Biochemist: Which surface of the target, a short-chain dehydrogenase, does this 65-residue minibinder cover?

The target sequence is MNYSSVLITGANSGLGFEAARQFAEKEGISRIILACRDKNRAEEALRQLEASTGKAIFEILLVDVGDVESCRQAVDNLDSPVDAIILNAGGGGGTTPTELTKDGVMFIFAINVLGHVQFTNHLIKKNKLSTGGSVMYVASFAARGAPEVGAGRPPIQKGSIEEWRSVVNGDKFAENKNYTDIYGSVKLMGALWTMSMAREHTDKRFITVDPGMARGTSGTVSLPWHQRWVMDSAMWVMQKLGKAHSVDVGAKRYVDVLLNSDEFKTGAWWGSKKGMTGALANQVDHWPEIIGSQSAQNNANTVINQFLTA

The starting binder is MFENFTEDDYKKLLRLLFRLIDYFKNGDSKTGEDKVTQKDIDDFFSLFYRFLMYFQDEYNINLQE

Co-folded model of the target and the binder:
């Protein structure tokens, strides 16, 4: 499929913003939708993108991925089908990431998975994803572990219905709250959902991509200045050691994986072969027992949909 | 309870950070016990990753936005 339109959630800053800029430089891309929560930040991003690219192909779609109804309404407000969506919005969940929403899910799960799944499901239901269109879920190396830095895999045993439900509602972490385990488990469910959707929708393309460890996307503004200096200096060292890369390298992964569909086929999860940087490889080899398990994939999809309201 | 990151861990992280900054700014001119080793690099990675996870838990920092 030739892609002419791309929608990116969380496109007002960071990786999403840089991906929008890089897509605008590609031949054949004529429509880029910035799906953002904050109108003012979205308008500023649009102005910066028009100025830097010299192109008037950017649009704004207001959506809060933490709010299931906002996701449904955003799809209704979309005037015409798009060829691809990049589910990039999310993050660490702010000050209370494990607090349950009205849907009974952890807030961190809502903003990284539940809202994106609702947006995707409604987009397909309303025929607003083109025939042969692509859905890209942005995951993380945390979802499969990063042994190179002493970080283990998420604490997932089998990926049963009961286990996934305990991830979504936070019960799995009640006795041992570990942010890496929580974030990694959440992102793992999104990646596995994507794989399940690839089998369910053979007329579409569903892919997962990890941006790697990207320098310059940091939310360190809340730190005291000397701790901020330590963080920034350490990230600079990480980049010099080849263990982090710049935001443009991370965003290039979105562009390359989307636009090279013969190489990056549906149902696969693409990320660093080892660690957090470097050449892309299928992530199934990192954890075949879970990432390669169709049962775990389908159970993740099933559980996510149990927390959605029609 | 989140995984701990001790004051001794932080001190070690800072020592390794300054050694690696010096290494990259001044090149590989050091010898003997002052030379940056693979173990120093590995310890830095492990400590920095744990530092990031501690601060994300304590200060709500998201490394991927």
């Amino acid at each position: 499929m030739n892609y002419s339109s791309v929608l990116i959630t969380g496109a007002n800053s960071g990786l999403g913003f840089e991906a929008a800029r890089q897509f605008a430089e590609k031949e054949g891309i004529s429509r880029i939708i910035l799906a953002c929560r904050d109108k003012n930040r979205a308008e500023e991003a649009l102005r910066q993108l028009e100025a830097s690219t010299g192109k008037a192909i950017f649009e704004i779609l207001l959506v809060d991925v933490g709010d299931v109804e906002s996701c449904r309404q955003a799809v209704d407000n979309l005037d015409s089908p798009v060829d691809a969506i990049i589910l990039n919005a999310g993050g660490g969940g702010g000050t209370t990431p494990t607090e349950l929403t009205k849907d009974g899910v952890m807030f961190i799960f809502a903003i990284n998975v539940l809202g994106h799944v609702q947006f995707t499901n409604h987009l397909i239901k309303k025929n607003k994803l083109s025939t042969g269109g692509s859905v890209m879920y942005v995951a993380s190396f945390a979802a499969r572990g990063a042994p190179e830095v002493g970080a283990g895999r998420p604490p997932i045993q089998k990926g049963s219905i009961e286990e996934w439900r305990s991830v979504v509602n936070g019960d799995k972490f009640a006795e041992n709250k570990n942010y890496t385990d929580i974030y990694g488990s959440v992102k793992l469910m999104g990646a596995l959902w994507t794989m399940s959707m690839a089998r369910e929708h053979t007329d579409k393309r569903f892919i997962t991509v990890d941006p790697g460890m990207a320098r310059g996307t940091s939310g360190t503004v809340s730190l005291p200045w000397h701790q901020r200096w330590v963080m920034d200096s350490a990230m600079w060292v990480m980049q010099k050691l080849g263990k982090a890369h710049s935001v443009d390298v991370g965003a290039k992964r979105y562009v390359d994986v989307l636009l090279n569909s013969d190489e990056f086929k549906t149902g696969a999860w693409w990320g660093s072969k080892k660690g957090m940087t470097g050449a892309l490889a299928n992530q199934v080899d990192h954890w075949p027992e879970i990432i390669g398990s169709q049962s775990a994939q389908n159970n993740a999809n099933t559980v996510i949909n149990q927390f959605l309201t029609a | 309870m989140f995984e701990n990151f001790t004051e001794d861990d932080y001190k070690k992280l800072l020592r390794l950070l300054f050694r690696l900054i010096d290494y990259f700014k001044n090149g590989d001119s050091k010898t003997g016990e002052d030379k940056v080793t693979q173990k120093d690099i590995d310890d830095f990675f492990s400590l920095f990753y744990r530092f990031l996870m501690y601060f994300q838990d304590e200060y709500n920092i998201n490394l991927q936005e």

Structural biologist: Its two helices cover a largely hydrophobic helical stretch of the target, including Val230, Ala234, Val237, Met238 and Leu241. The end of the second helix and the tail reach toward target Tyr179, Tyr183 and a glycine-rich loop. All structures and outcomes here are computed, with no measured affinities behind them.

Biochemist: What does Ser46Ile do in the binder's second helix?

Structural biologist: It is predicted to improve binding and becomes the baseline. Serine only grazes target Val149, whereas isoleucine rests against it, plausibly a better hydrophobic match. Elsewhere, binder Ile21 gains contact with target Trp229, while contacts with target Thr180 and Gly94 disappear.

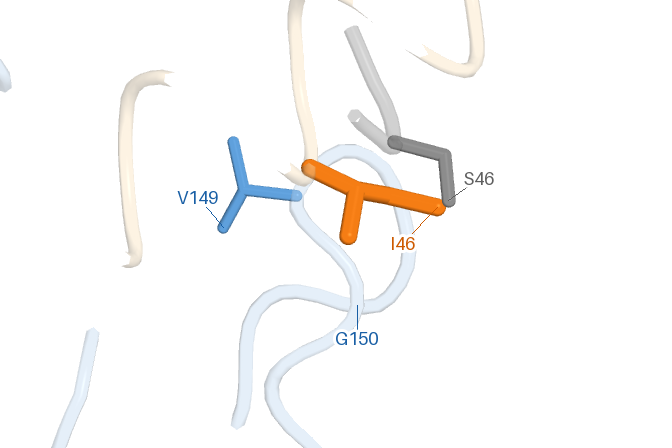
Ser46Ile is shown with the old side chain gray, the new one orange, and target Val149 and Gly150 blue. The close-ups each come from a single predicted structure, whose polar contacts are dashed; the text goes by what most predictions agree on, which may be fewer bonds.

Biochemist: And Glu65Val, at the tip of the tail?

Structural biologist: The prediction is about level, so glutamate stays. Its hydrogen bond to target Tyr183 gives way to one from the valine backbone, and valine touches target Phe141 and Met213, with no evident net benefit.

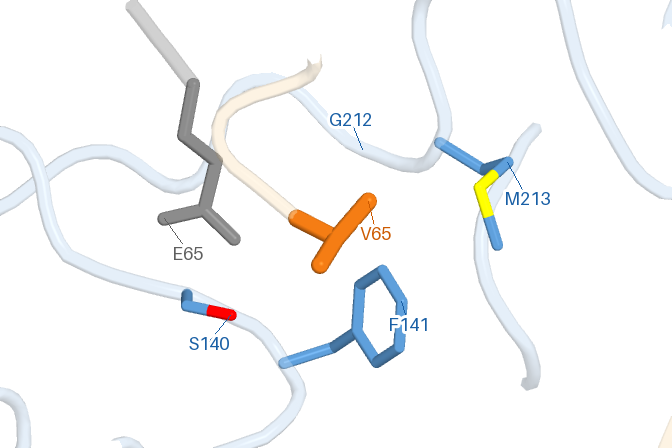
Glu65Val is shown near target Ser140, Phe141 and Met213, with the old binder overlaid on the new pose.

Biochemist: What about Gln64Glu next door?

Structural biologist: That comes out behind in the prediction and is dropped. Glutamine only brushes target Ser13 and Leu15, and the glutamate variant cannot be placed reliably. A charge may be costly there, but the contacts don't explain the result.

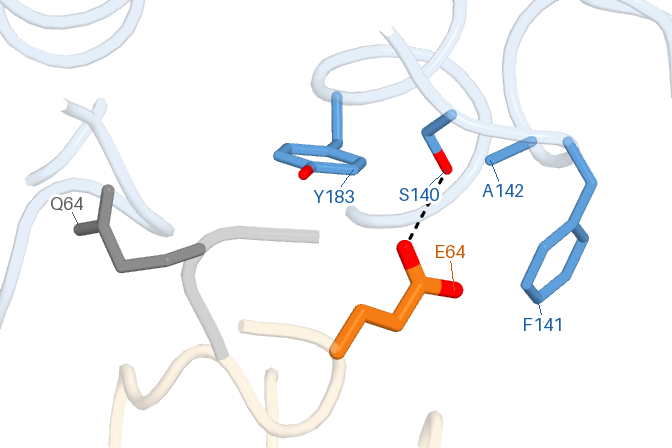
Gln64Glu is overlaid near target Ser140, Phe141, Ala142 and Tyr183.

Biochemist: How does Glu65Ile fare?

Structural biologist: Predicted binding is essentially unchanged, and the baseline stands. Isoleucine trades the hydrogen bond with target Tyr183 for a backbone bond to Ser140 and contacts with Phe141 and Met213. Binder Leu17 and Gln56 also engage target Val237 and Tyr179, respectively, without tipping the balance.

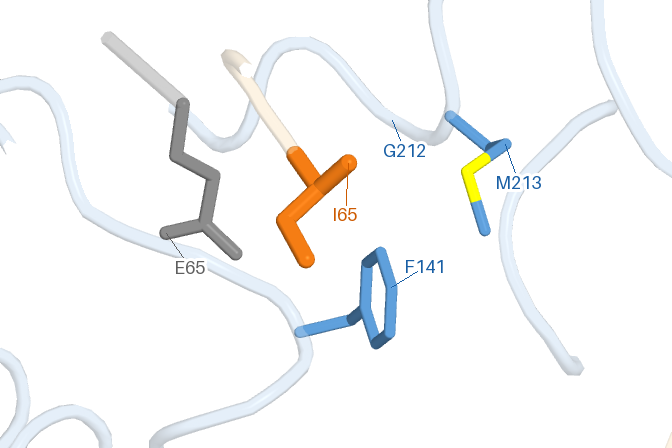
Glu65Ile is overlaid beside target Phe141, Gly212 and Met213.

Biochemist: Back in the second helix, what happens with Phe44Met?

Structural biologist: It is expected to hurt badly, so phenylalanine remains. The ring lies against target Ala234, Val237 and Met238, while methionine yields no dependable pose. This patch probably needs a broad, rigid side chain.

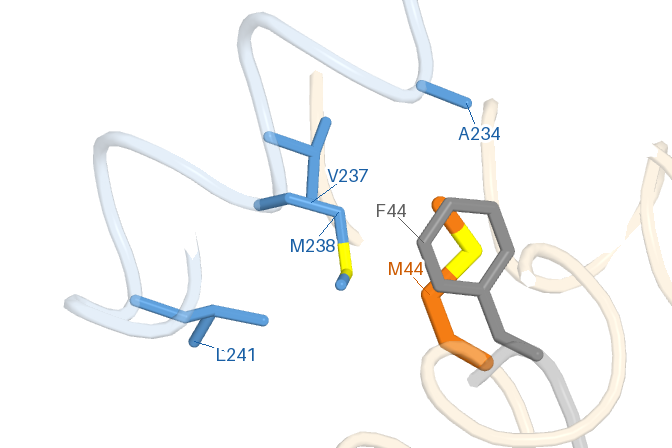
Phe44Met appears with target Ala234, Val237, Met238 and Leu241.

Biochemist: And Phe2Asn, in the binder's opening loop?

Structural biologist: It is computed to be roughly neutral and isn't kept. Phenylalanine touches target Pro97, Lys177, Tyr179 and Ile182, while asparagine finds no lasting partner, so those contacts apparently contribute little.

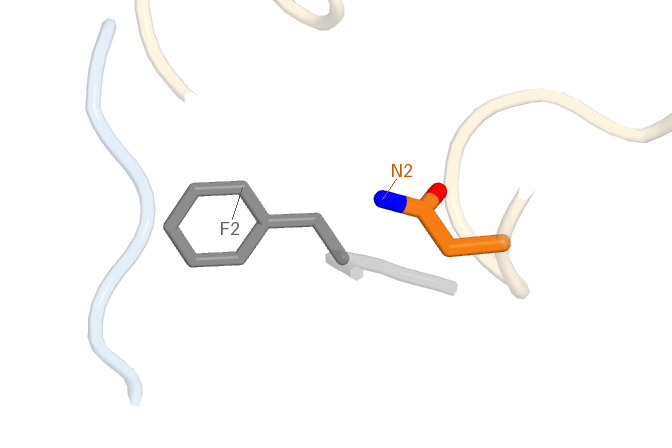
Phe2Asn is overlaid with no target residue close enough to draw.

Biochemist: What does Leu14Trp do in the first helix?

Structural biologist: The change is predicted to impair binding and is set aside. Leucine sits against target Val230, but with tryptophan the pose is uncertain. The large ring may be hard to accommodate.

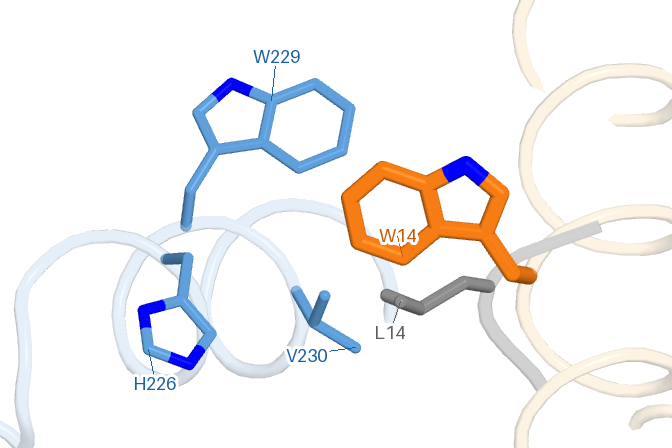
Leu14Trp appears beside target His226, Trp229 and Val230.

Biochemist: And Asp57Phe, toward the end of the second helix?

Structural biologist: It is predicted to boost binding greatly, giving a new baseline. Aspartate only skims target Gly92, Gly94 and Tyr179. Phenylalanine nestles among target Gly92, Pro97, Ile108, Tyr179, Ile182 and Tyr183, apparently filling a pocket better suited to a ring than a charge. Binder Glu58 also gains a hydrogen bond to target Tyr179, and binder Asn60 regains one to the target's Gly94 backbone.

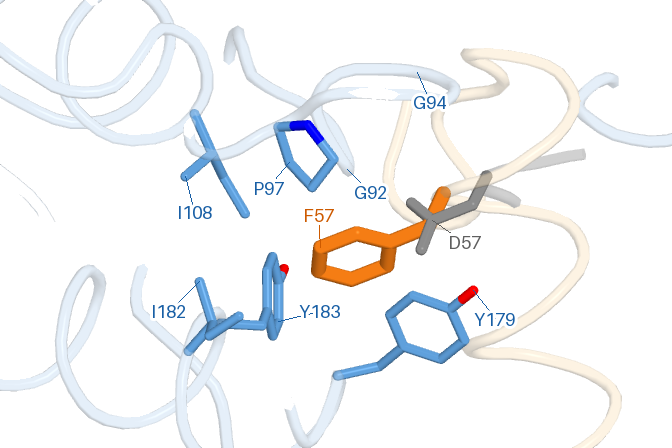
Asp57Phe is shown among target Gly92, Gly94, Pro97, Ile108, Tyr179, Ile182 and Tyr183.

Biochemist: How does Leu14Phe compare with that baseline?

Structural biologist: It is computed to be unfavorable, so leucine stays. Both residues touch target Val230, but binder Phe57 loses target Ile182, and binder Glu58 loses its bond to target Tyr179. Aromatic bulk here may disturb how the binder sits, which would also fit the tryptophan round.

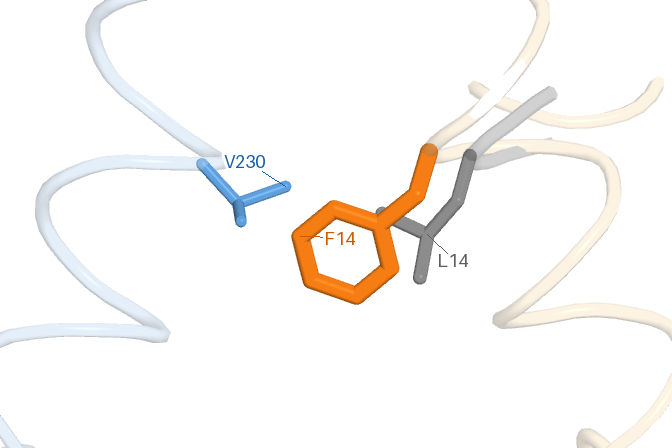
Leu14Phe appears next to target Val230.

Biochemist: What about Phe57Thr?

Structural biologist: This is predicted to diminish binding and isn't carried forward. Threonine holds none of the ring's contacts, the binder shifts, and hydrogen bonds to target Tyr179, Gly94 and Tyr183 vanish. That suggests the ring anchors its neighbors too.

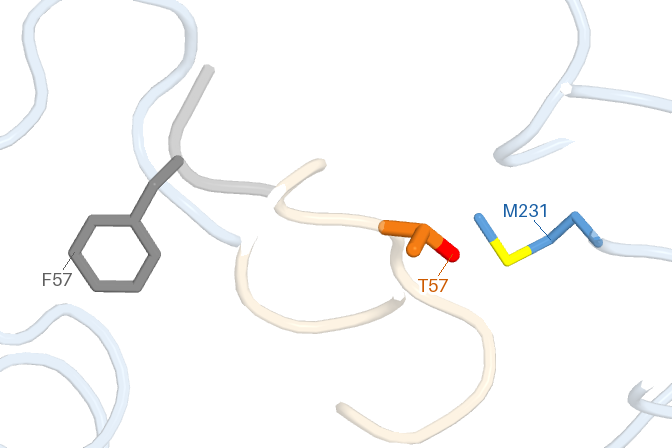
Phe57Thr is overlaid near target Met231.

Biochemist: What does Glu65Ile do on the present baseline?

Structural biologist: In this round it comes out ahead in the prediction and is kept. Glutamate's backbone bonds to target Gly14 and Leu15 give way to a backbone bond with Ser140 and contacts with Phe141 and Met213. Binder Asn4, Tyr59 and Ile61 gain hydrogen bonds, while Asn60 loses one and Tyr49 loses contact with target Val149 and Met213. Only Phe57 distinguishes this background from the earlier one, so the benefit seems to depend on it.

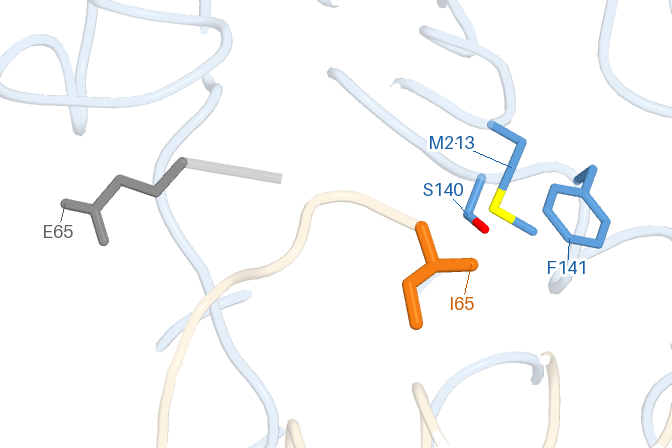
Glu65Ile is overlaid beside target Ser140, Phe141 and Met213.

Biochemist: And Leu20Phe, in the first helix?

Structural biologist: The prediction hardly moves, and leucine is retained. The ring keeps target Val237 and adds Leu241, while binder Ile21 meets target Trp229. Extra contact need not improve predicted binding.

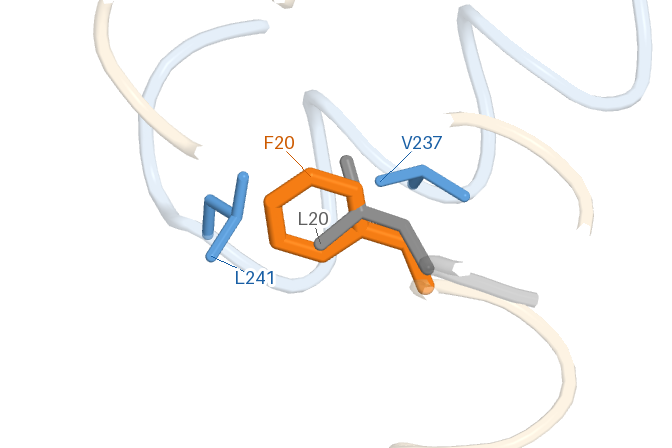
Leu20Phe appears with target Val237 and Leu241.

Biochemist: What comes of Asn4Phe in the opening loop?

Structural biologist: It is expected to make little difference, so asparagine stays. Hydrogen bonds to the target backbone at Lys177 and Tyr179 are lost, while contact with Asn178 and Tyr179 extends to Thr180. The effects may cancel.

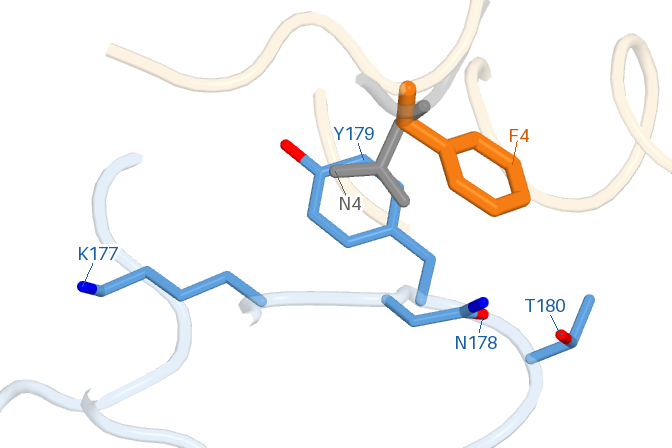
Asn4Phe is overlaid near target Lys177, Asn178, Tyr179 and Thr180.

Biochemist: And Phe45Met, in the second helix?

Structural biologist: That change is expected to help and joins the baseline. Phenylalanine touches target Val149, Met238 and Met276; methionine keeps Met238 and reaches Leu241 and Lys243 instead. Binder Tyr49 recovers target Val149 and Met213, although binder Tyr59 loses its bond to target Gln227. A flexible chain may leave Tyr49 room to settle.

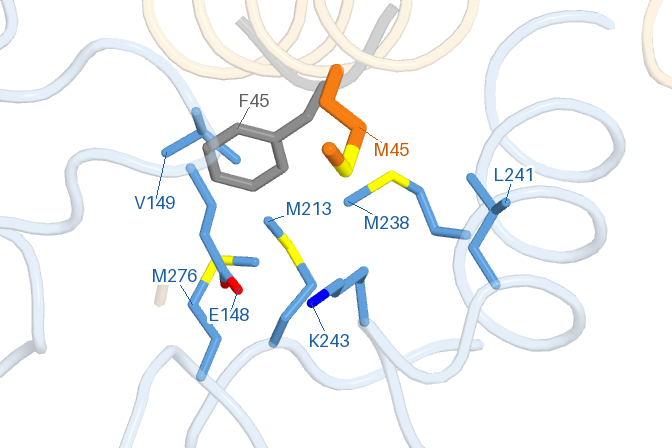
Phe45Met is shown with target residues including Val149, Met213, Met238, Leu241, Lys243 and Met276.

Biochemist: Which design is best overall?

Structural biologist: The one combining Phe45Met, Ser46Ile, Asp57Phe and Glu65Ile. It comes out far ahead of the start in the prediction, with a confidently modelled interface.

Its sequence is MFENFTEDDYKKLLRLLFRLIDYFKNGDSKTGEDKVTQKDIDDFMILFYRFLMYFQFEYNINLQI

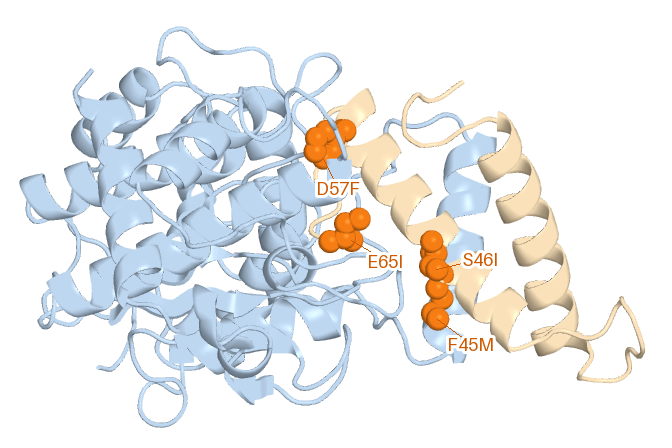
The whole complex shows the target pale blue, the binder pale orange, and side chains differing from the start as orange spheres.

Biochemist: So what does this target want from a binder?

Structural biologist: The predictions favor two aromatic anchors: binder Phe44 against target Ala234, Val237 and Met238, and binder Phe57 in the pocket by target Tyr179 and Tyr183. They also favor flexible methionine at binder position 45, hydrophobic isoleucine at 46 and, with Phe57 present, isoleucine at 65. Rings at binder positions 2, 4 and 20 offer no clear computed advantage. The predictions argue against aromatic bulk in place of Leu14, glutamate at 64, methionine at 44, and small polar or charged side chains at 57.